# Side-chain edits in a minibinder against a fungal 3CxxC-type domain

The site considered here, on a 3CxxC-type domain-containing protein from leotiomyceta, poses a problem of mixed chemistry. Nonpolar side chains lie among charged groups and amides on a surface built from strands, loops and parts of helices. A binder must cover this surface while compensating the polar groups it takes out of water. All structures and outcomes below are computational predictions, and none has been tested experimentally.

Target sequence: MSSQRRKPVVERWSLYPRLHDRVARLLKEEGLKFKFYNVDNDINDIDECDTNIMGRFKCHNRGCSSSGWSSKKIAITIRMYPGYKYNARVYHQRCKSCNNLSRPVLDESYAERVTYWIKKWNGVEVERPDISGESNSPHNSQLCEGCKAGHCNGFVDDWEID

Starting minibinder, 79 residues: QPPPLDLAAFGSAEELAAELYRLFAEAYAELPPDLAAAFVEERLGPEATPRHQAVFRLVYKEFMKEQQRRELAEQRRAQ

Here is the predicted structure of the unmutated complex.
Amino acid sequence: MSSQRRKPVVERWSLYPRLHDRVARLLKEEGLKFKFYNVDNDINDIDECDTNIMGRFKCHNRGCSSSGWSSKKIAITIRMYPGYKYNARVYHQRCKSCNNLSRPVLDESYAERVTYWIKKWNGVEVERPDISGESNSPHNSQLCEGCKAGHCNGFVDDWEID
Amino acid sequence: QPPPLDLAAFGSAEELAAELYRLFAEAYAELPPDLAAAFVEERLGPEATPRHQAVFRLVYKEFMKEQQRRELAEQRRAQ
């Protein structure tokens, strides 16, 4: 049986429009109706936040022995635009063994973090979420595309400062 | 159309921001949002530096957030 070729990941970040339905459901509980903005620009946003979410990566390099990794420090830039629109740029990470880019599979923290910031920006009272446990793994900035783009320098969690 | 602002007359980013905020309020009272933003941007003129443009974008973001908050509050009151 011939193996299928996988396209290499060449993007340094991605949008996740398929996760919008979960965000929309959470926002509807507070009477908010937002659309996902499928345009990735940083010029016309009216607010933005750099923070972290969690997920899993796989190494897609066929010659690499890595089975993948999990991260609690996936960099994300959440942006709000005029007209009740938002998106979230999720930064890819690189395999420590082969340096190839990998696009993460995200968990529920994506919708929870995006919803928290949209509510906060729109004056909705938000409960302080349970802060996930600290990561015991050091964040390797050389493998994080968010750090390379300058969006990891403030890993201060706004939940604790607010 | 009104002339560009005398950008050298502002002694700080805060002074320019305050004037731009007033201009946004005036323009949005009379024009559709897309046109109002362009109208205010024209007041920077061809002499605007990247720093002046950064102040403009910061004021735009703050003004638009406040307008959106107002709209939501009015919608909730009308229900």

The starting binder engages through its third helix. Its Tyr60, Lys61, Met64 and Lys65 surround target Ile46, and the two lysines form salt bridges with target Asp45 and Asp47, respectively. Farther along, binder Gln68, Arg69, Glu71 and Leu72 meet the region around target Tyr84 and Asn122. Each design is made from, and compared with, the best one so far, called the working design. All edits are in the binder.

## Design 1: Tyr60→Asn/Lys61→Tyr/Lys65→Trp

This triple edit ranks worse than the starting design. All three original residues touch target Ile46, and the replacements cannot form the lysines' salt bridges to target Asp45 and Asp47. The binder can no longer be placed reliably, so its new contacts are unknown. Lost nonpolar cover and lost charge pairing are both plausible causes.

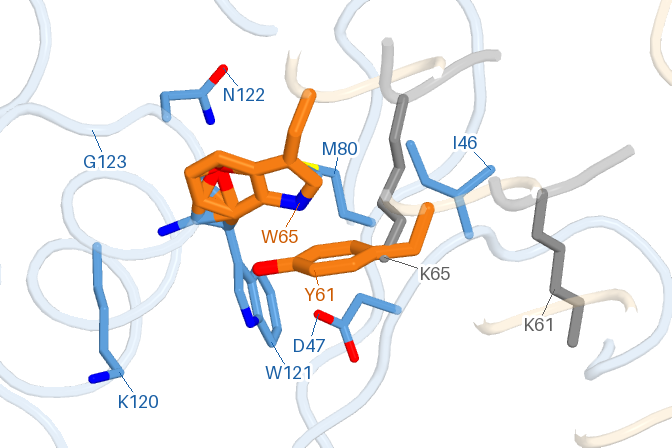
Lys65→Trp and Lys61→Tyr near target Ile46, Asp47 and Met80, with old side chains in gray, new ones in orange and target residues in blue. Dashes in these pictures mark polar contacts in a single prediction; the text follows the consensus of the predictions, so the two can differ.

## Design 2: Lys65→Arg

Lys65→Arg leaves predicted affinity about unchanged and is not kept. Arginine preserves the salt bridge to target Asp47 but gives up lysine's contacts with target Ile46 and Met80, and binder Arg69 stops resting against target Asn122. The charge pair may therefore matter more than those other contacts.

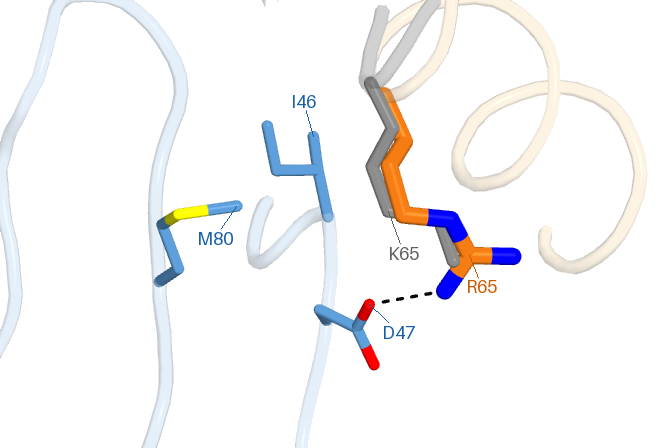
Lys65→Arg beside target Ile46, Asp47 and Met80.

## Design 3: Gln68→Tyr

Gln68→Tyr is computed to be unfavorable. The glutamine lies against target Tyr84 and hydrogen-bonds to target Asn122, whereas the tyrosine design has no well-defined binding mode. A rigid, bulky ring may fit poorly where a flexible chain is accommodated.

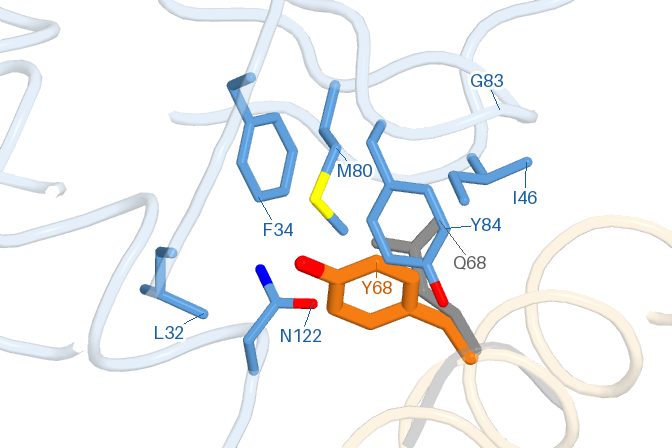
Gln68→Tyr, overlaid on the earlier design's pose, among target Phe34, Met80, Tyr84 and Asn122.

## Design 4: Met64→Asp/Gln68→Phe/Glu71→Ile

Together these edits come out behind in the prediction, and the binder's placement becomes uncertain. Aspartate puts a charge where methionine touches nonpolar target Ile46 and Pro82. The other replacements remove the side-chain groups that hydrogen-bond to target Asn122 and Tyr84. Any of the three could be responsible.

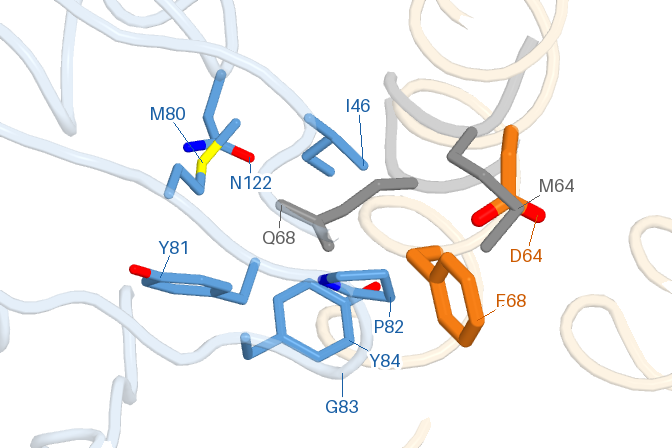
Gln68→Phe and Met64→Asp, overlaid on the earlier design's pose, with target Ile46, Pro82, Tyr84 and Asn122.

## Design 5: Arg69→Pro

Arg69→Pro is predicted to destabilize the complex. Arginine hydrogen-bonds to the backbone of target Trp121 and touches target Asn122; with proline, no dependable arrangement emerges. Proline lacks the amide hydrogen needed within a helix, so it may also distort the binder's third helix. The starting sequence remains the working design.

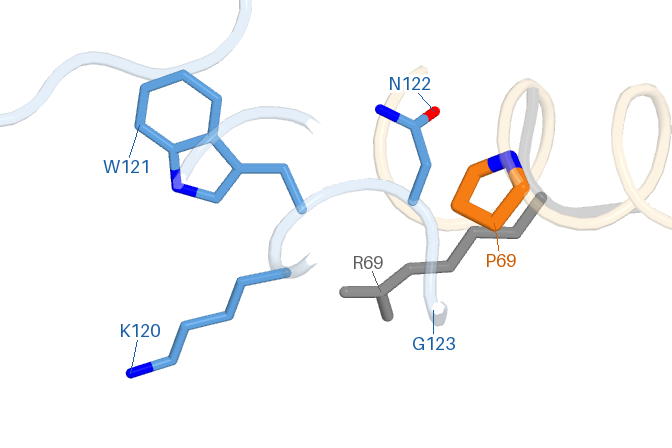
Arg69→Pro next to target Trp121 and Asn122.

## Design 6: Lys61→Trp

With Lys61→Trp, predicted affinity increases, and this becomes the working design. Tryptophan trades the salt bridge to target Asp45 for a hydrogen bond to that residue's backbone. It keeps contact with target Asp45 and Ile46 and extends to Asp47 and Glu48. Binder Arg57 meanwhile gains salt bridges to target Asp45 and Glu48. Broader coverage and these new charge pairs probably outweigh the lost one.

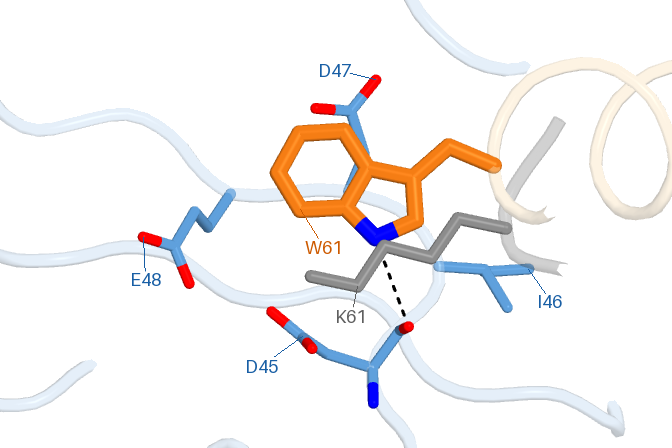
Lys61→Trp alongside target Asp45, Ile46, Asp47 and Glu48.

## Design 7: Trp61→Lys/Met64→Phe/Gln68→Met

This combination ranks far better and is carried forward as the working design. Binder Phe64 meets target Ile46 and Pro82, as methionine does, but offers a broad, rigid face. Binder Met68 gives up glutamine's hydrogen bonds to target Tyr84 and Asn122 and settles against target Phe34, Met80 and Tyr84, a cluster that should suit a flexible nonpolar chain. The restored Lys61 retains only target Ile46 among tryptophan's partners.

Elsewhere, binder Pro33 now touches target Pro82, and binder Asp34 pairs with target Lys85, bringing the second helix into the interface. Binder Arg57 exchanges its salt bridges for a hydrogen bond to target Asn44, and binder Lys65 leaves target Met80. Better nonpolar burial is a likely source of the gain, but the edits' separate shares are unknown.

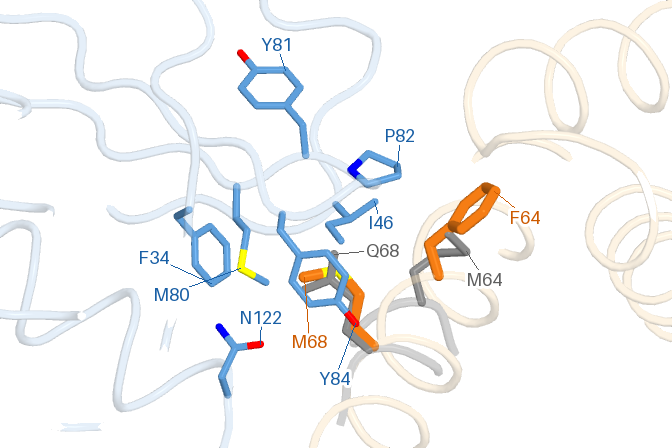
Gln68→Met and Met64→Phe with target Phe34, Ile46, Met80, Pro82 and Tyr84.

## Design 8: Ala36→Ile

Ala36→Ile comes out behind the working design in the prediction. Neither residue at this second-helix position makes lasting contact with the target, but binder Pro33 loses touch with target Pro82. The larger, branched side chain may shift the helix.

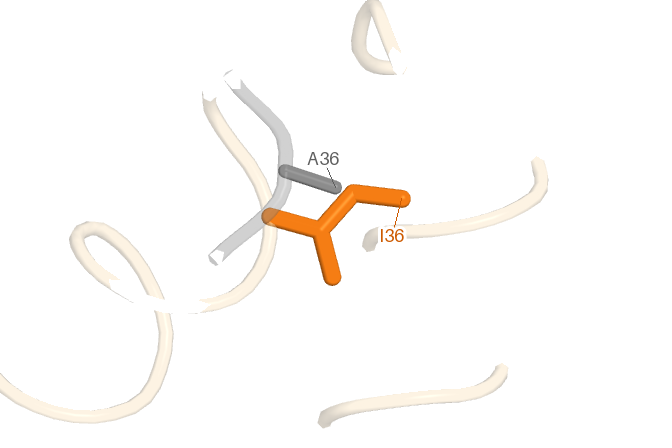
Ala36→Ile, with no target residue near enough to draw.

## Design 9: Ala36→Gly/Val40→Tyr/Arg77→Ala

Predicted affinity decreases sharply with these three edits. None of the original residues engages the target consistently, and of the new ones only Gly36 grazes it, at Asn44. That target residue gains a backbone hydrogen bond with binder Ala37 and loses its bond with binder Arg57. These modest changes hardly explain so large a drop; the binder's own fold may be disturbed.

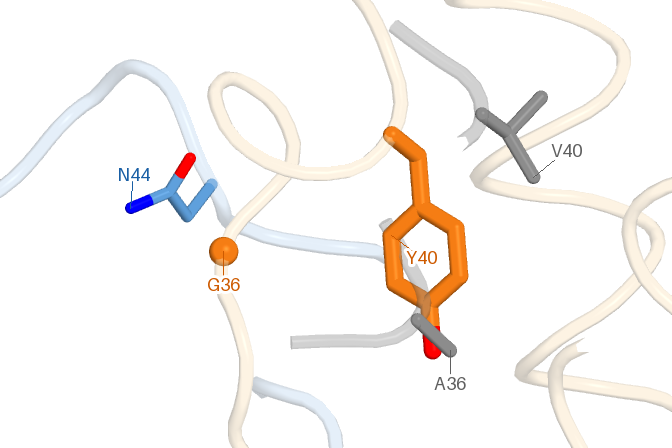
Ala36→Gly and Val40→Tyr near target Asn44, with the old binder overlaid on the new pose.

## Design 10: Gly11→Arg

Gly11→Arg is computed to be neutral and is not adopted. The position lies in a binder loop, where neither glycine nor arginine has a persistent partner on the target.

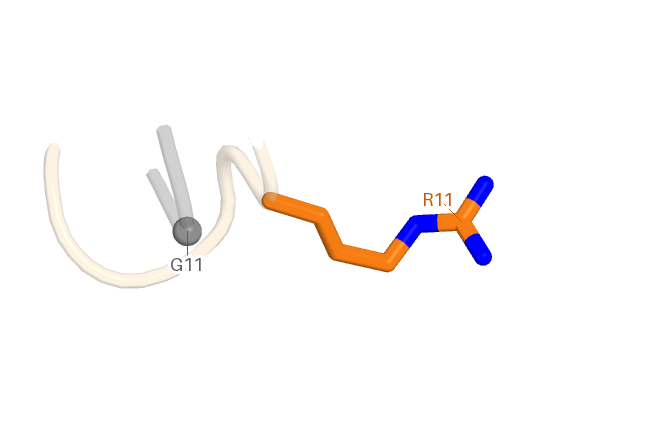
Gly11→Arg, with no target residue within drawing range.

## Design 11: Arg76→Trp

Arg76→Trp ranks about level with the working design, which stays in place. Near the end of the third helix, arginine only brushes target Glu30, Leu32, Asn122 and Val124. Tryptophan makes fuller contact with target Val124, but this peripheral interaction seems to bring no net benefit.

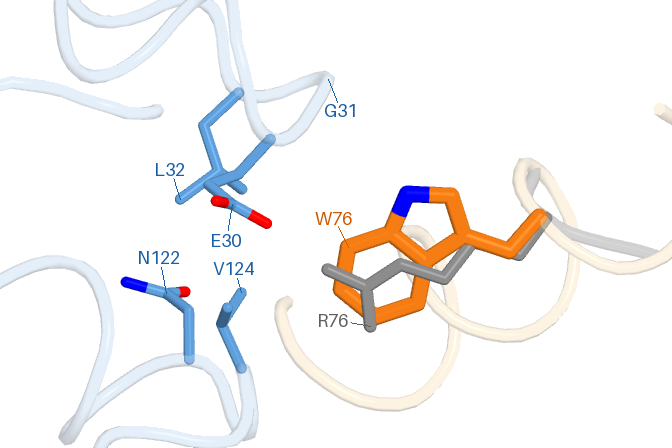
Arg76→Trp near target Glu30, Leu32, Asn122 and Val124.

## Design 12: Lys65→Val

Lys65→Val is computed to be strongly unfavorable. Valine still touches target Ile46 but cannot pair with target Asp47, and a gained contact between binder Arg69 and target Asn122 does not compensate. Since arginine is tolerated here in the starting design, positive charge appears important, although valine's low helix propensity may contribute.

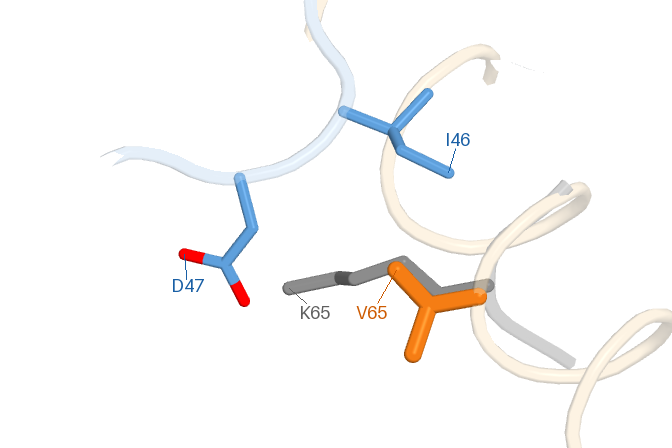
Lys65→Val beside target Ile46 and Asp47.

## Design 13: Phe64→Tyr

The Phe64→Tyr design ranks far worse. Both rings lie against target Ile46 and Pro82, so the contacts alone do not explain the difference. One possibility is that the added hydroxyl is crowded, or is removed from water without finding a hydrogen-bond partner.

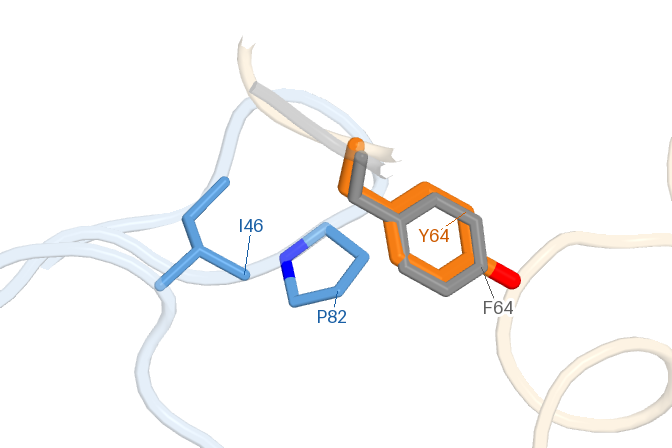
Phe64→Tyr with target Ile46 and Pro82.

## Design 14: Lys61→Arg

Predicted affinity holds about steady with Lys61→Arg, and lysine is retained. Arginine keeps the contact with target Ile46 and adds both a salt bridge to target Asp45 and a hydrogen bond to its backbone. The cost of desolvating and ordering these groups may cancel what the new bonds supply.

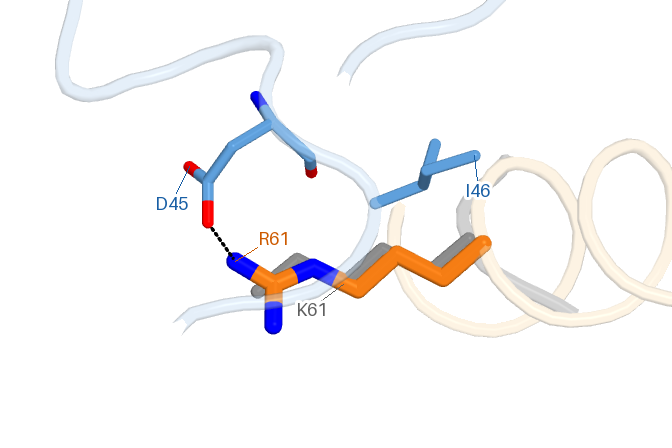
Lys61→Arg next to target Asp45 and Ile46.

## Design 15: Tyr60→Glu

Tyr60→Glu is predicted to destabilize the complex greatly. In the working design, tyrosine covers target Asn44, Ile46 and Pro82 and hydrogen-bonds to the Asn44 backbone. With glutamate, the binder finds no convincing position. The edit probably both removes a useful ring and sets a negative charge against a nonpolar patch bordered by aspartates.

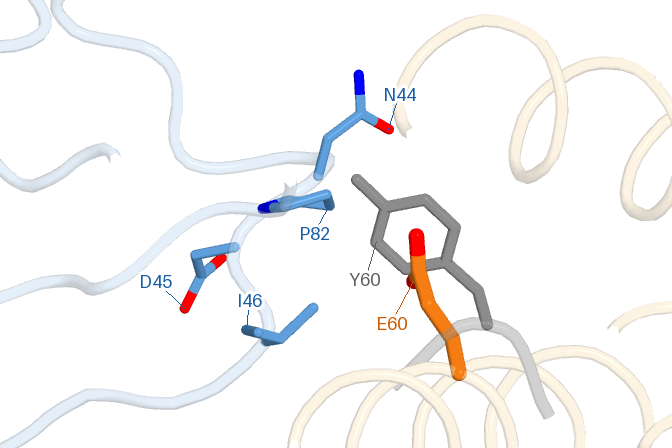
Tyr60→Glu with target Asn44, Asp45, Ile46 and Pro82.

## Design 16: Glu71→Arg

Glu71→Arg falls far behind in the prediction. Glutamate accepts a hydrogen bond from target Tyr84, whereas arginine merely lies against that residue, and binder Leu72 loses its own contact with it. This suggests that an acceptor is preferred here, though the charge reversal may also matter.

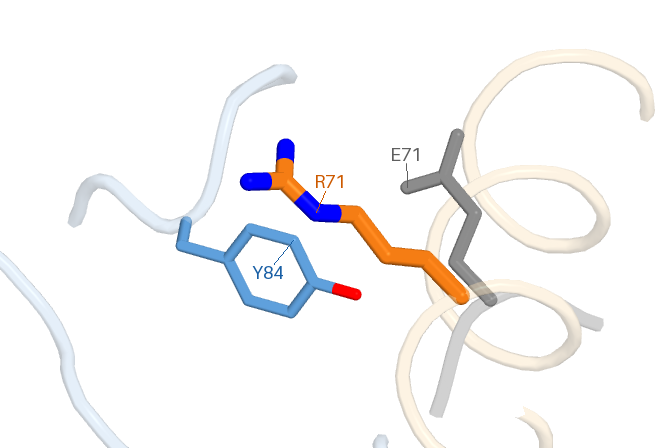
Glu71→Arg beside target Tyr84.

## Design 17: Asp34→Phe/Lys61→Met/Phe64→Asp

These edits together rank far worse, leaving the bound geometry unresolved. They remove the binder's salt bridge to target Lys85, alter a neighbor of target Ile46, and replace the ring over target Ile46 and Pro82 with a carboxylate. Aspartate at binder position 64 is a reasonable suspect, as in design 4, but neither design tests it alone.

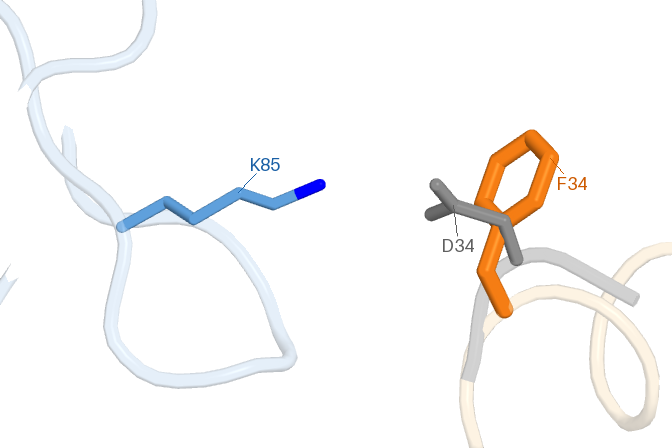
Asp34→Phe, overlaid on the earlier design's pose, near target Lys85.

## Design 18: Leu35→Asp

Leu35→Asp makes no appreciable difference to the ranking and is not kept. Neither side chain at this second-helix position stays in touch with the target, which may be why so large a chemical change is tolerated.

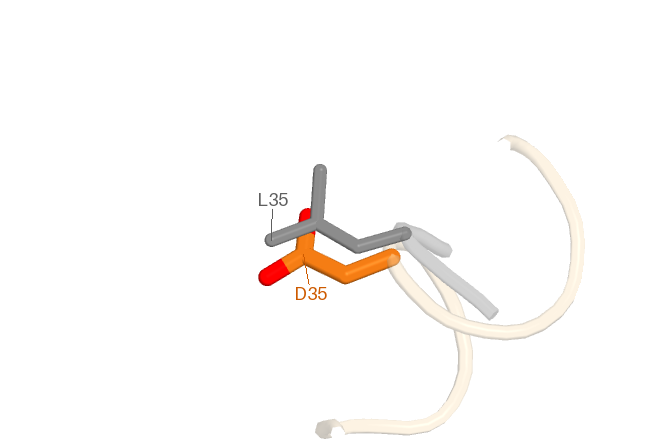
Leu35→Asp, with no target residue close enough to appear.

## The resulting design

Design 7 is the best overall. It ranks far better than the start, and its interface is predicted with confidence. Because binder position 61 returns to lysine, its net change is Met64→Phe/Gln68→Met.

Final sequence: QPPPLDLAAFGSAEELAAELYRLFAEAYAELPPDLAAAFVEERLGPEATPRHQAVFRLVYKEFFKEQMRRELAEQRRAQ

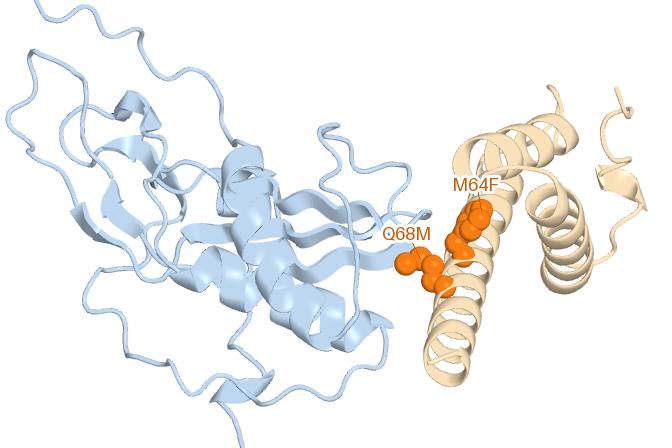
The whole final complex, with the target in pale blue, the binder in pale orange and side chains that differ from the start as orange spheres.

## What this target wants from a binder

The predictions favor a helix that covers two nonpolar patches. Binder Tyr60 and Phe64 lie over target Ile46 and Pro82, with tyrosine far preferred to glutamate at 60 and a ring without a hydroxyl preferred at 64. A flexible, nonpolar Met68, introduced together with Phe64, meets target Phe34, Met80 and Tyr84. Binder Leu72, never edited, extends this cover to target Leu32.

Around these patches, the predictions favor a long, positive side chain at binder position 65 for target Asp47 and a hydrogen-bond acceptor at 71 for target Tyr84. Binder Pro33, Asp34 and Arg57 add contacts whose individual value is untested. Binder position 61 is more permissive: arginine matches lysine, and tryptophan improves on it in the starting background.

In the binder, the predictions argue against tyrosine at 64 or 68, valine at 65, arginine at 71 and proline at 69, and against negative charge at 60 and probably 64. The single edits at 11, 35 and 76 are neutral, but isoleucine at 36 is disfavored, so even a position without a target partner can matter to the modelled complex.